**Computed substitutions in a nanobody against a DUF465 domain-containing protein from Neiella**

The binder covers a mostly helical surface of the target: one long helical face studded with charged and polar side chains, a short nonpolar loop beyond it, and the start of the helix that follows. The target is a DUF465 domain-containing protein from Neiella, and the binder is a nanobody of 118 residues. Nothing here was measured in a laboratory: the structures are computed, and each effect is called from how a structure prediction model rates the interface.

Target sequence: MSDSNHALTHDFPEFYNRIRSLHIEDSDFRQQNERYHALDRQINALEARGVPIDDQTFVDMKMERANLKDALYQRLIER
Starting nanobody: QVQLQESGGGLVQAGGSLRLSCAGSGRTSALELTAWFRQAPGKEREFVSSILWEDGFAVYRDSVKGRFTIARDNAANAVYLQMNSLKPEDTAVYYCAAILTDSPYTYWGQGTQVTVSS

The two are predicted to dock like this:
């Protein structure tokens, strides 16, 4: 409940402490992580109920999620 | 169980604005996500925007980014869609849909017509 970046820590549990540090200290990382989490929650919620979303919109959402995940990962492996 | 009622649709000239409302009743404390969809004649229903009730984060389809704003009102159990700079291609029946944390179902309103004349 106090950890707003569950999606990213689930994906990269080995970076748990670094994710928390960056989320607190870096506003750009925090914004991307919050968007990644929110987008992941929305995609999962919509997919689980079979909501009739047109294919192109859903593909676009999933591509944005993947791009965010990749950008966030690059920040995690930096020094 | 949640019941949804859309309102605010109508006829407007291109470039104009409308504000849609989606009022929720019933088990509104379980609301997780509310979204707007639209369907034009002869087309598939398409996603417009969604908002998470927990933190207010919003998602928009690209064609409405910068023109539409979704917002939630926890006290009124309502979600709003402010539609600015309307275009004829925005003409559609707009539906709100809700997802509850503890239900496998999607709950739909009956829709409100938006017509944008050139």

Residues are numbered sequentially along each chain as shown, not by an antibody scheme. In the starting model, the nanobody's second loop (CDR2) lies along the target helix at E34, R35, A38, R41 and Q42. Its first and third loops (CDR1 and CDR3) reach Q42, A45, L46 and R49. Framework residues F37, F47 and W108 cover the target's loop at V51, P52 and I53, and binder R61 forms a salt bridge with target D54. Each candidate below is built on the working design, meaning the best one so far.

The first candidate carries the substitution L33→S. Scoring of L33→S against the target places it far below the working design, so the predicted loss is large and leucine stays. L33 sits in CDR1 and packs on target Q42. With serine, the model no longer settles on a trustworthy placement, so the new contacts cannot be read. A likely reason is that serine is small and polar and offers little nonpolar surface in leucine's place.

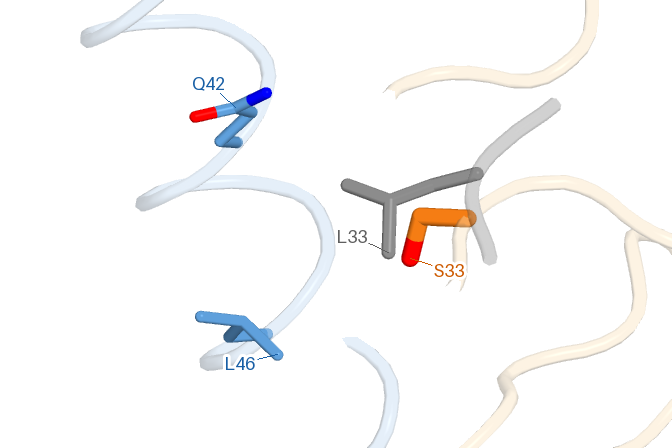
Close-up of L33→S with target residues Q42 and L46 (old side chain gray, new one orange, target blue). The close-ups each come from a single predicted structure, whose polar contacts are dashed; the text counts only contacts that most of the models share.

The next candidate is Y105→E, in CDR3. Versus the working design, Y105→E is predicted to bind equally well, and it is not carried forward. Y105 lies at the rim of the interface, with only a marginal contact to target R49, and glutamate's contact is just as slight. Opposite charges might have been expected to attract here, but the acid probably sits too far out to matter.

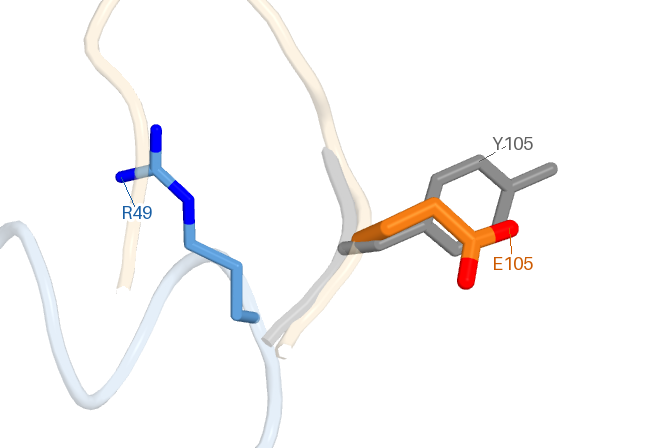
Close-up of Y105→E with target residue R49.

Another candidate combines L52→Y and D55→L in CDR2 with Y105→N in CDR3. For the entry L52→Y, D55→L, Y105→N, the predicted effect is favorable for binding, and all three enter the working design. L52 packs on target A38, R41 and Q42; Y52 keeps those contacts, adds H37 and forms a hydrogen bond to H37. D55 had no steady contact, whereas L55 packs on target E34. N105 remains marginal at R49. Binder E54 loses its salt bridge with target R41, yet the total still improves. Tyrosine's ring and hydroxyl plausibly help beside H37, but the three changes came together and their shares are unknown.

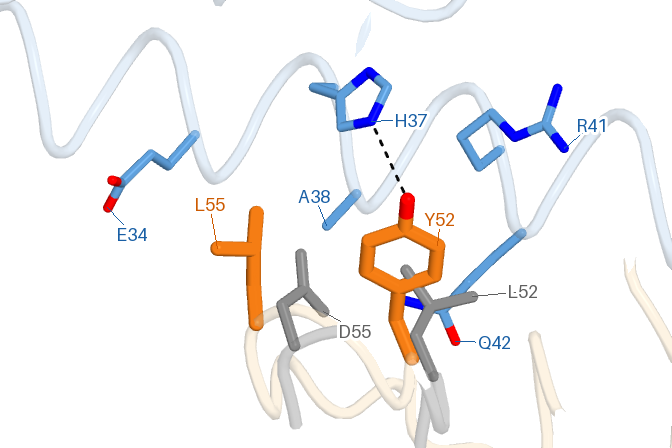
Close-up of L52→Y and D55→L with target residues E34, H37, A38, R41 and Q42.

L100→T is a single substitution in CDR3. The L100→T variant's grip on the target is predicted to be tighter than before, and threonine is kept. At this position the binder's backbone forms a hydrogen bond to target R49, and that bond is present with either residue. Neither side chain has a listed contact of its own, so the contacts do not explain the gain.

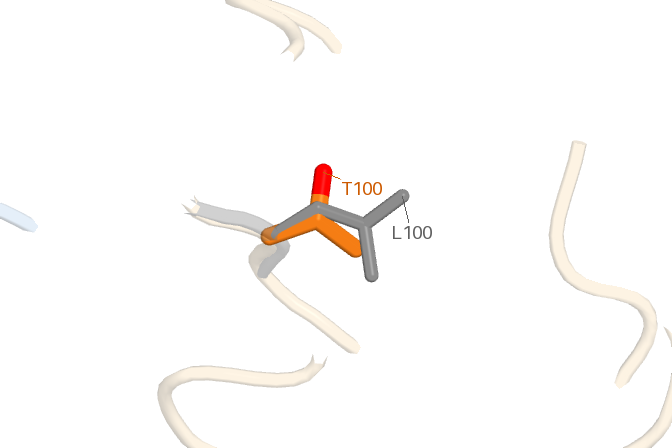
Close-up of L100→T, where no target residue is close enough to be drawn.

The next candidate joins L33→F in CDR1, S50→T in CDR2 and T100→E in CDR3. Scoring of L33→F, S50→T, T100→E against the target places it far below the working design, a large predicted loss, and none is kept. By this stage L33 packs on target Q42 and L46; F33 packs instead on R41, Q42 and A45. T50 keeps serine's hydrogen bond to Q42. E100 loses the backbone bond to R49, and binder F57 loses its backbone bond to Q42. The bulkier F33 may disturb its surroundings, but this combination cannot say which change does the damage.

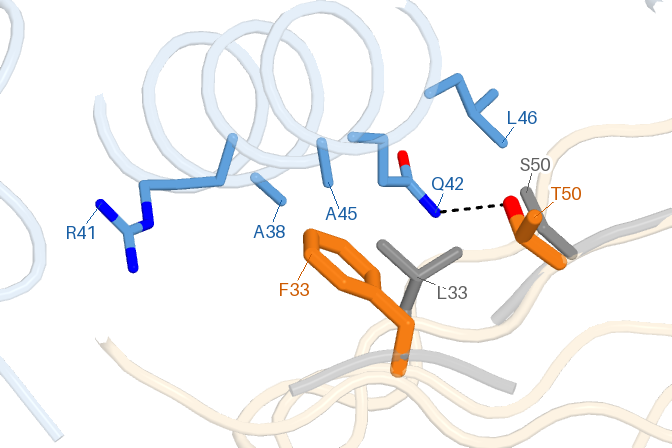
Close-up of L33→F and S50→T with target residues A38, R41, Q42, A45 and L46.

Another candidate places S50→L and Y52→L in CDR2 alongside P104→Q in CDR3. Versus the working design, S50→L, Y52→L, P104→Q is predicted to bind far worse, and it is set aside. Before the change, S50 forms a hydrogen bond to target Q42, Y52 packs along H37, A38, R41 and Q42 while bonding to H37, and P104 only grazes R49. Afterwards the placement is too uncertain to read contacts. Leucine cannot form side-chain hydrogen bonds, so the bonds to Q42 and H37 would both be forfeited, which may account for much of the loss.

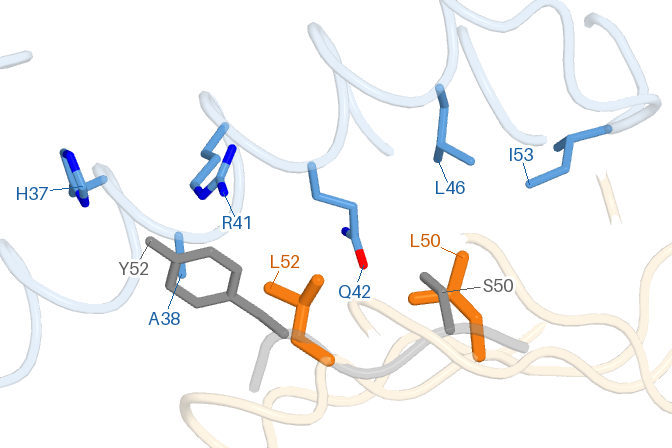
Close-up of Y52→L and S50→L with target residues H37, A38, R41, Q42, L46 and I53.

F57→L in CDR2 is tried together with I99→V and S103→V in CDR3. For the entry F57→L, I99→V, S103→V, the predicted effect is strongly unfavorable for binding, and the working design is unchanged. F57 packs on target R35, A38 and L39 and makes a backbone hydrogen bond to Q42. I99 packs on A45 and R49, and the backbone of S103 bonds to R49. The altered trio gives no dependable placement. Valine is shorter than isoleucine and may fill the space at position 99 less well, but the source of the loss is not isolated here.

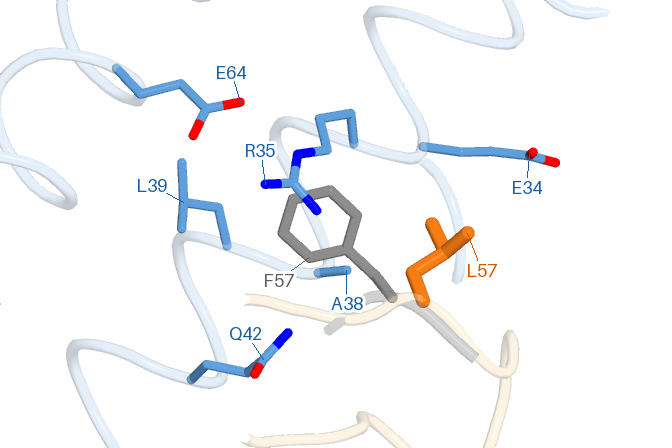
Close-up of F57→L with target residues E34, R35, A38, L39, Q42 and E64.

The next candidate pairs Y52→L and L55→D in CDR2 with T100→L in CDR3. The grip of the Y52→L, L55→D, T100→L variant on the target is predicted to be far looser than before, and nothing is carried forward. L52 still packs on target A38 and Q42 but loses H37 and R41, while D55 gives up the contact with E34. L100 retains the backbone bond to R49. Salt bridges from binder E32 to R49 and from E54 to R41 appear, yet do not rescue the score. The missing tyrosine is a plausible cause, though the three changes remain entangled.

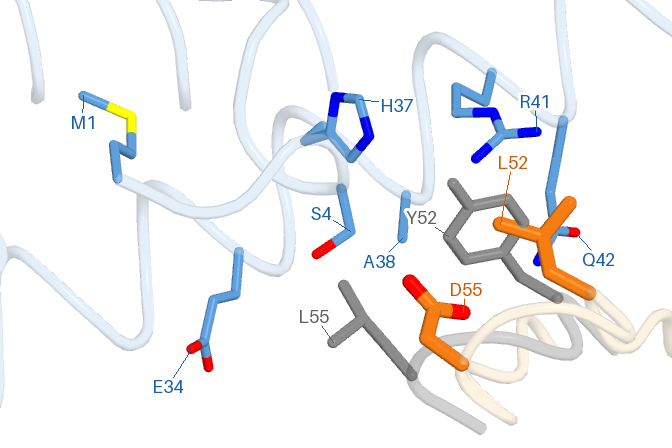
Close-up of Y52→L and L55→D with target residues M1, S4, E34, H37, A38, R41 and Q42.

I99→F is a single change in CDR3. Scoring of I99→F against the target places it above the working design, a predicted improvement, and phenylalanine is kept. I99 packs on target A45 and R49; F99 packs on L46, R49 and V51, so it leaves A45 but reaches toward the target's loop. Nearby, binder F47 gains contact with L46, and E32 with R41. The larger aromatic side chain probably covers more of the nonpolar surface around L46 and V51.

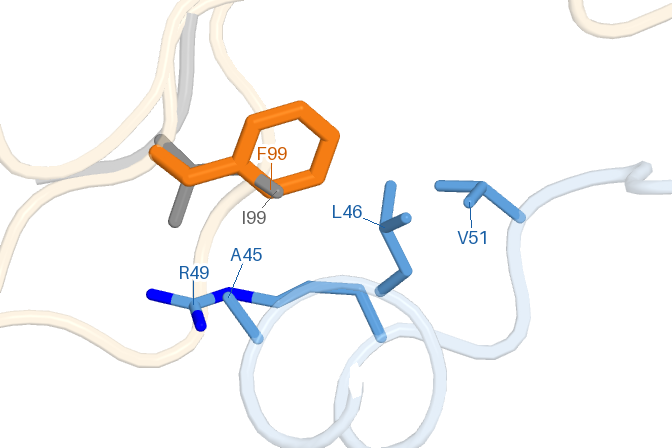
Close-up of I99→F with target residues A45, L46, R49 and V51.

F57→L now appears alone, in CDR2. Versus the working design, F57→L is predicted to bind equally well, and phenylalanine stays. F57 packs on target R35 and A38; L57 packs on E34 and A38. The hydrogen bond to Q42 comes from the binder's backbone and persists. Both side chains are nonpolar and sizeable, which may be all this spot requires. The result also suggests that the earlier trio failed mainly through its other members or their combination, although the working design has changed since.

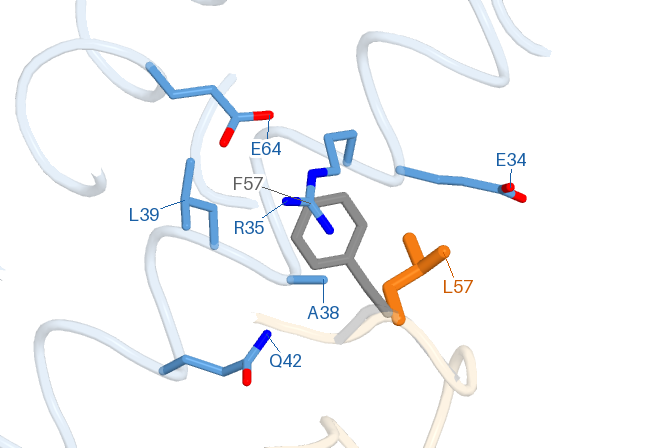
Close-up of F57→L with target residues E34, R35, A38, L39, Q42 and E64.

Y52→N tests the middle of CDR2 by itself. For the entry Y52→N, the predicted effect is strongly unfavorable for binding, and tyrosine remains. Y52 packs on target H37, A38, R41 and Q42 and forms a hydrogen bond to H37. With asparagine, no reliable placement emerges. Asparagine is polar and can form hydrogen bonds, but it is smaller and has no aromatic ring, so it probably cannot replace the broad packing.

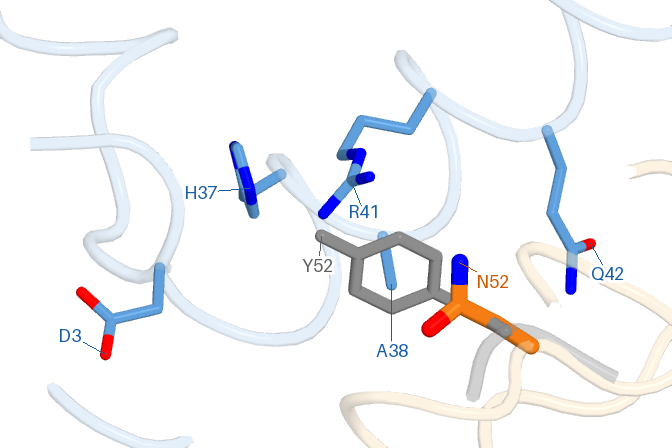
Close-up of Y52→N with target residues D3, H37, A38, R41 and Q42.

F99→Y adds a single hydroxyl group to the side chain in CDR3. The F99→Y variant's grip on the target is predicted to be far looser than before, and phenylalanine is retained. Y99 packs on the same target residues as F99, namely L46, R49 and V51, so the contacts do not explain so large a drop. One possibility is that the polar hydroxyl is poorly tolerated beside nonpolar L46 and V51.

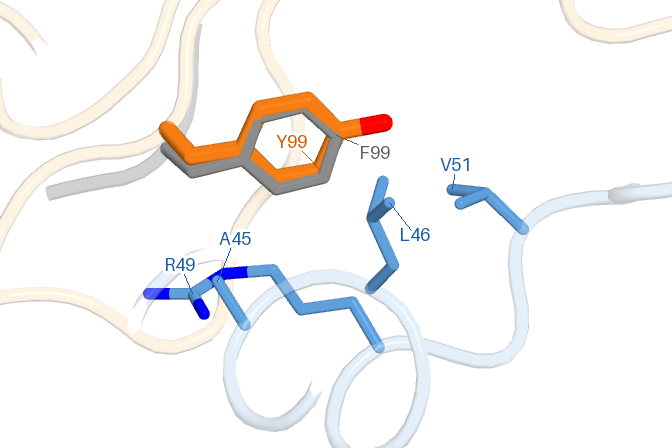
Close-up of F99→Y with target residues A45, L46, R49 and V51.

S50→A removes a hydroxyl group at the start of CDR2. Scoring of S50→A against the target places it far below the working design, and serine stays. S50 forms a hydrogen bond to target Q42. Alanine is nearly the same size but has no side-chain group able to make that bond, and the modelled placement becomes unreliable. Losing this polar partner for Q42 is the likeliest reason for the large predicted loss.

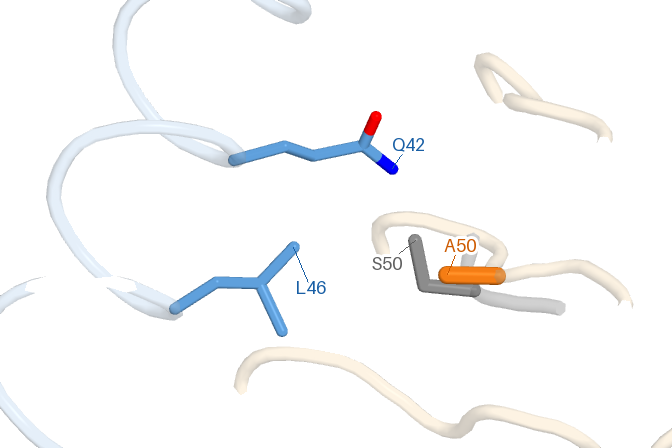
Close-up of S50→A with target residues Q42 and L46.

L33→P returns to CDR1. Versus the working design, L33→P is predicted to bind far worse, and leucine is kept. L33 packs on target Q42 and L46, while the proline variant has no dependable placement. Proline is nonpolar too, but its side chain is shorter and its ring restricts the backbone, so it may neither fill the same space nor let the loop keep its shape.

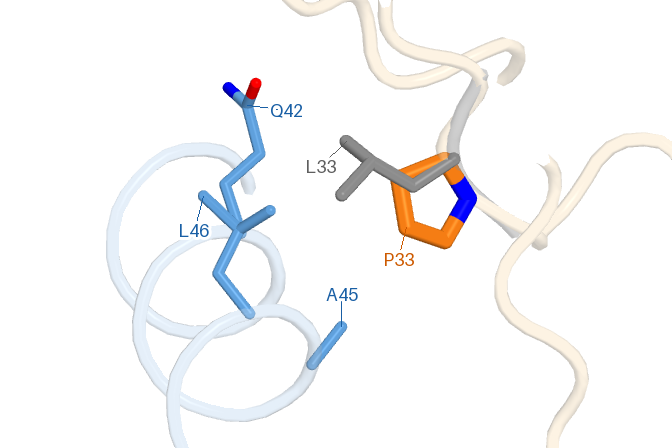
Close-up of L33→P, laid onto the earlier design's pose, with target residues Q42, A45 and L46.

S103→T makes a small change in CDR3. For the entry S103→T, the predicted effect is neutral for binding, and serine stays. In both versions the binder's backbone at position 103 forms a hydrogen bond to target R49. Because that bond does not come from the side chain, an extra methyl group probably matters little.

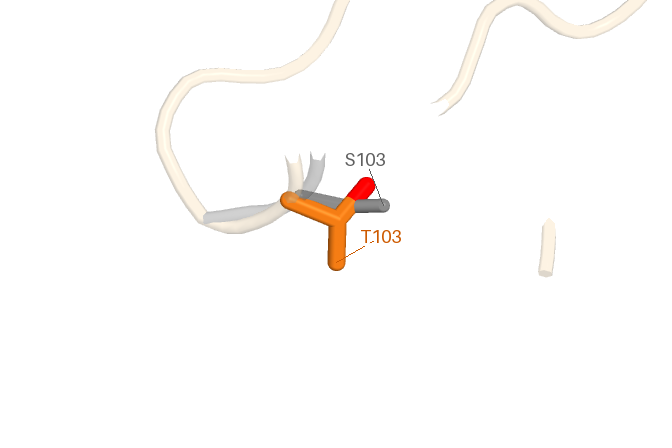
Close-up of S103→T, where no target residue is close enough to be drawn.

L33→F is now examined alone in CDR1. The L33→F variant's grip on the target is predicted to be far looser than before, and leucine remains. F33 packs on target Q42, A45 and L46, one residue more than L33. Around it, however, binder F37 loses P52, and F47 loses both L46 and its backbone hydrogen bond with P52. The larger ring probably crowds the neighboring framework contacts. This change alone is enough for a large predicted loss, which makes it a likely contributor to the earlier combination's failure.

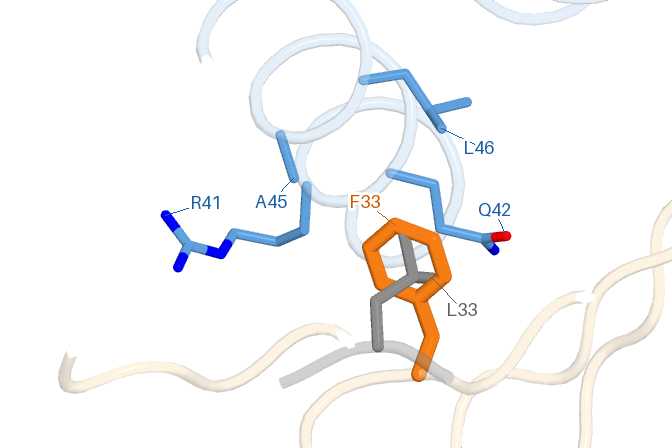
Close-up of L33→F with target residues R41, Q42, A45 and L46.

T100→G strips the side chain from position 100 in CDR3. Scoring of T100→G against the target places it below the working design, a plain predicted loss rather than a large one, and threonine stays. The backbone hydrogen bond from T100 to target R49 fades to a marginal contact, and binder L33 no longer packs on L46. Glycine's greater flexibility may make the bonded backbone position harder to hold.

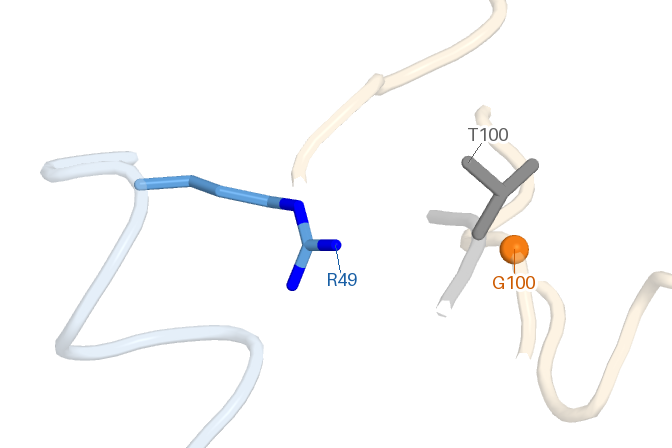
Close-up of T100→G with target residue R49.

The overall best is therefore the design reached with I99→F. It differs from the start by L52→Y, D55→L, I99→F, L100→T and Y105→N, and its predicted binding is far better than that of the starting nanobody.

Final nanobody: QVQLQESGGGLVQAGGSLRLSCAGSGRTSALELTAWFRQAPGKEREFVSSIYWELGFAVYRDSVKGRFTIARDNAANAVYLQMNSLKPEDTAVYYCAAFTTDSPNTYWGQGTQVTVSS

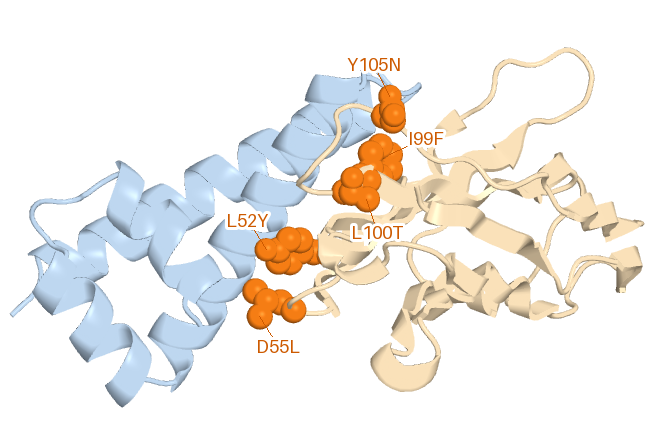
The whole final complex, target pale blue and binder pale orange, with the side chains that differ from the start as orange spheres.

For this target, the predictions favor a nonpolar core flanked by a few well-placed hydrogen bonds. Position 33 calls for leucine against target Q42 and L46: serine, proline and phenylalanine all fall far short, so the side chain should be nonpolar without being too bulky. Position 99 favors phenylalanine against L46, R49 and V51, over both isoleucine and tyrosine. At position 57, phenylalanine and leucine serve equally well.

Along the target helix, position 52 favors tyrosine, which packs broadly and bonds to H37; asparagine alone is far worse, and leucine appears only in combinations that fail. Position 50 needs a side chain that can form a hydrogen bond to Q42. Serine does so and alanine cannot; threonine keeps the bond but was never tested alone. Leucine at 55 gains contact with E34, though its separate value is unproven.

Near R49, the backbone bonds from positions 100 and 103 deserve protection. Threonine is the best residue tried at 100 and glycine is worse, while serine and threonine are interchangeable at 103. Position 105 sits at the rim and tolerates glutamate in place of tyrosine; the separate effect of asparagine there is unknown. Framework contacts from F37 and F47 to the loop around P52 are worth preserving, since both weaken when position 33 becomes too large. The main things to avoid are polar or oversized residues at 33, an added hydroxyl at 99, and the loss of hydrogen-bonding ability at 50.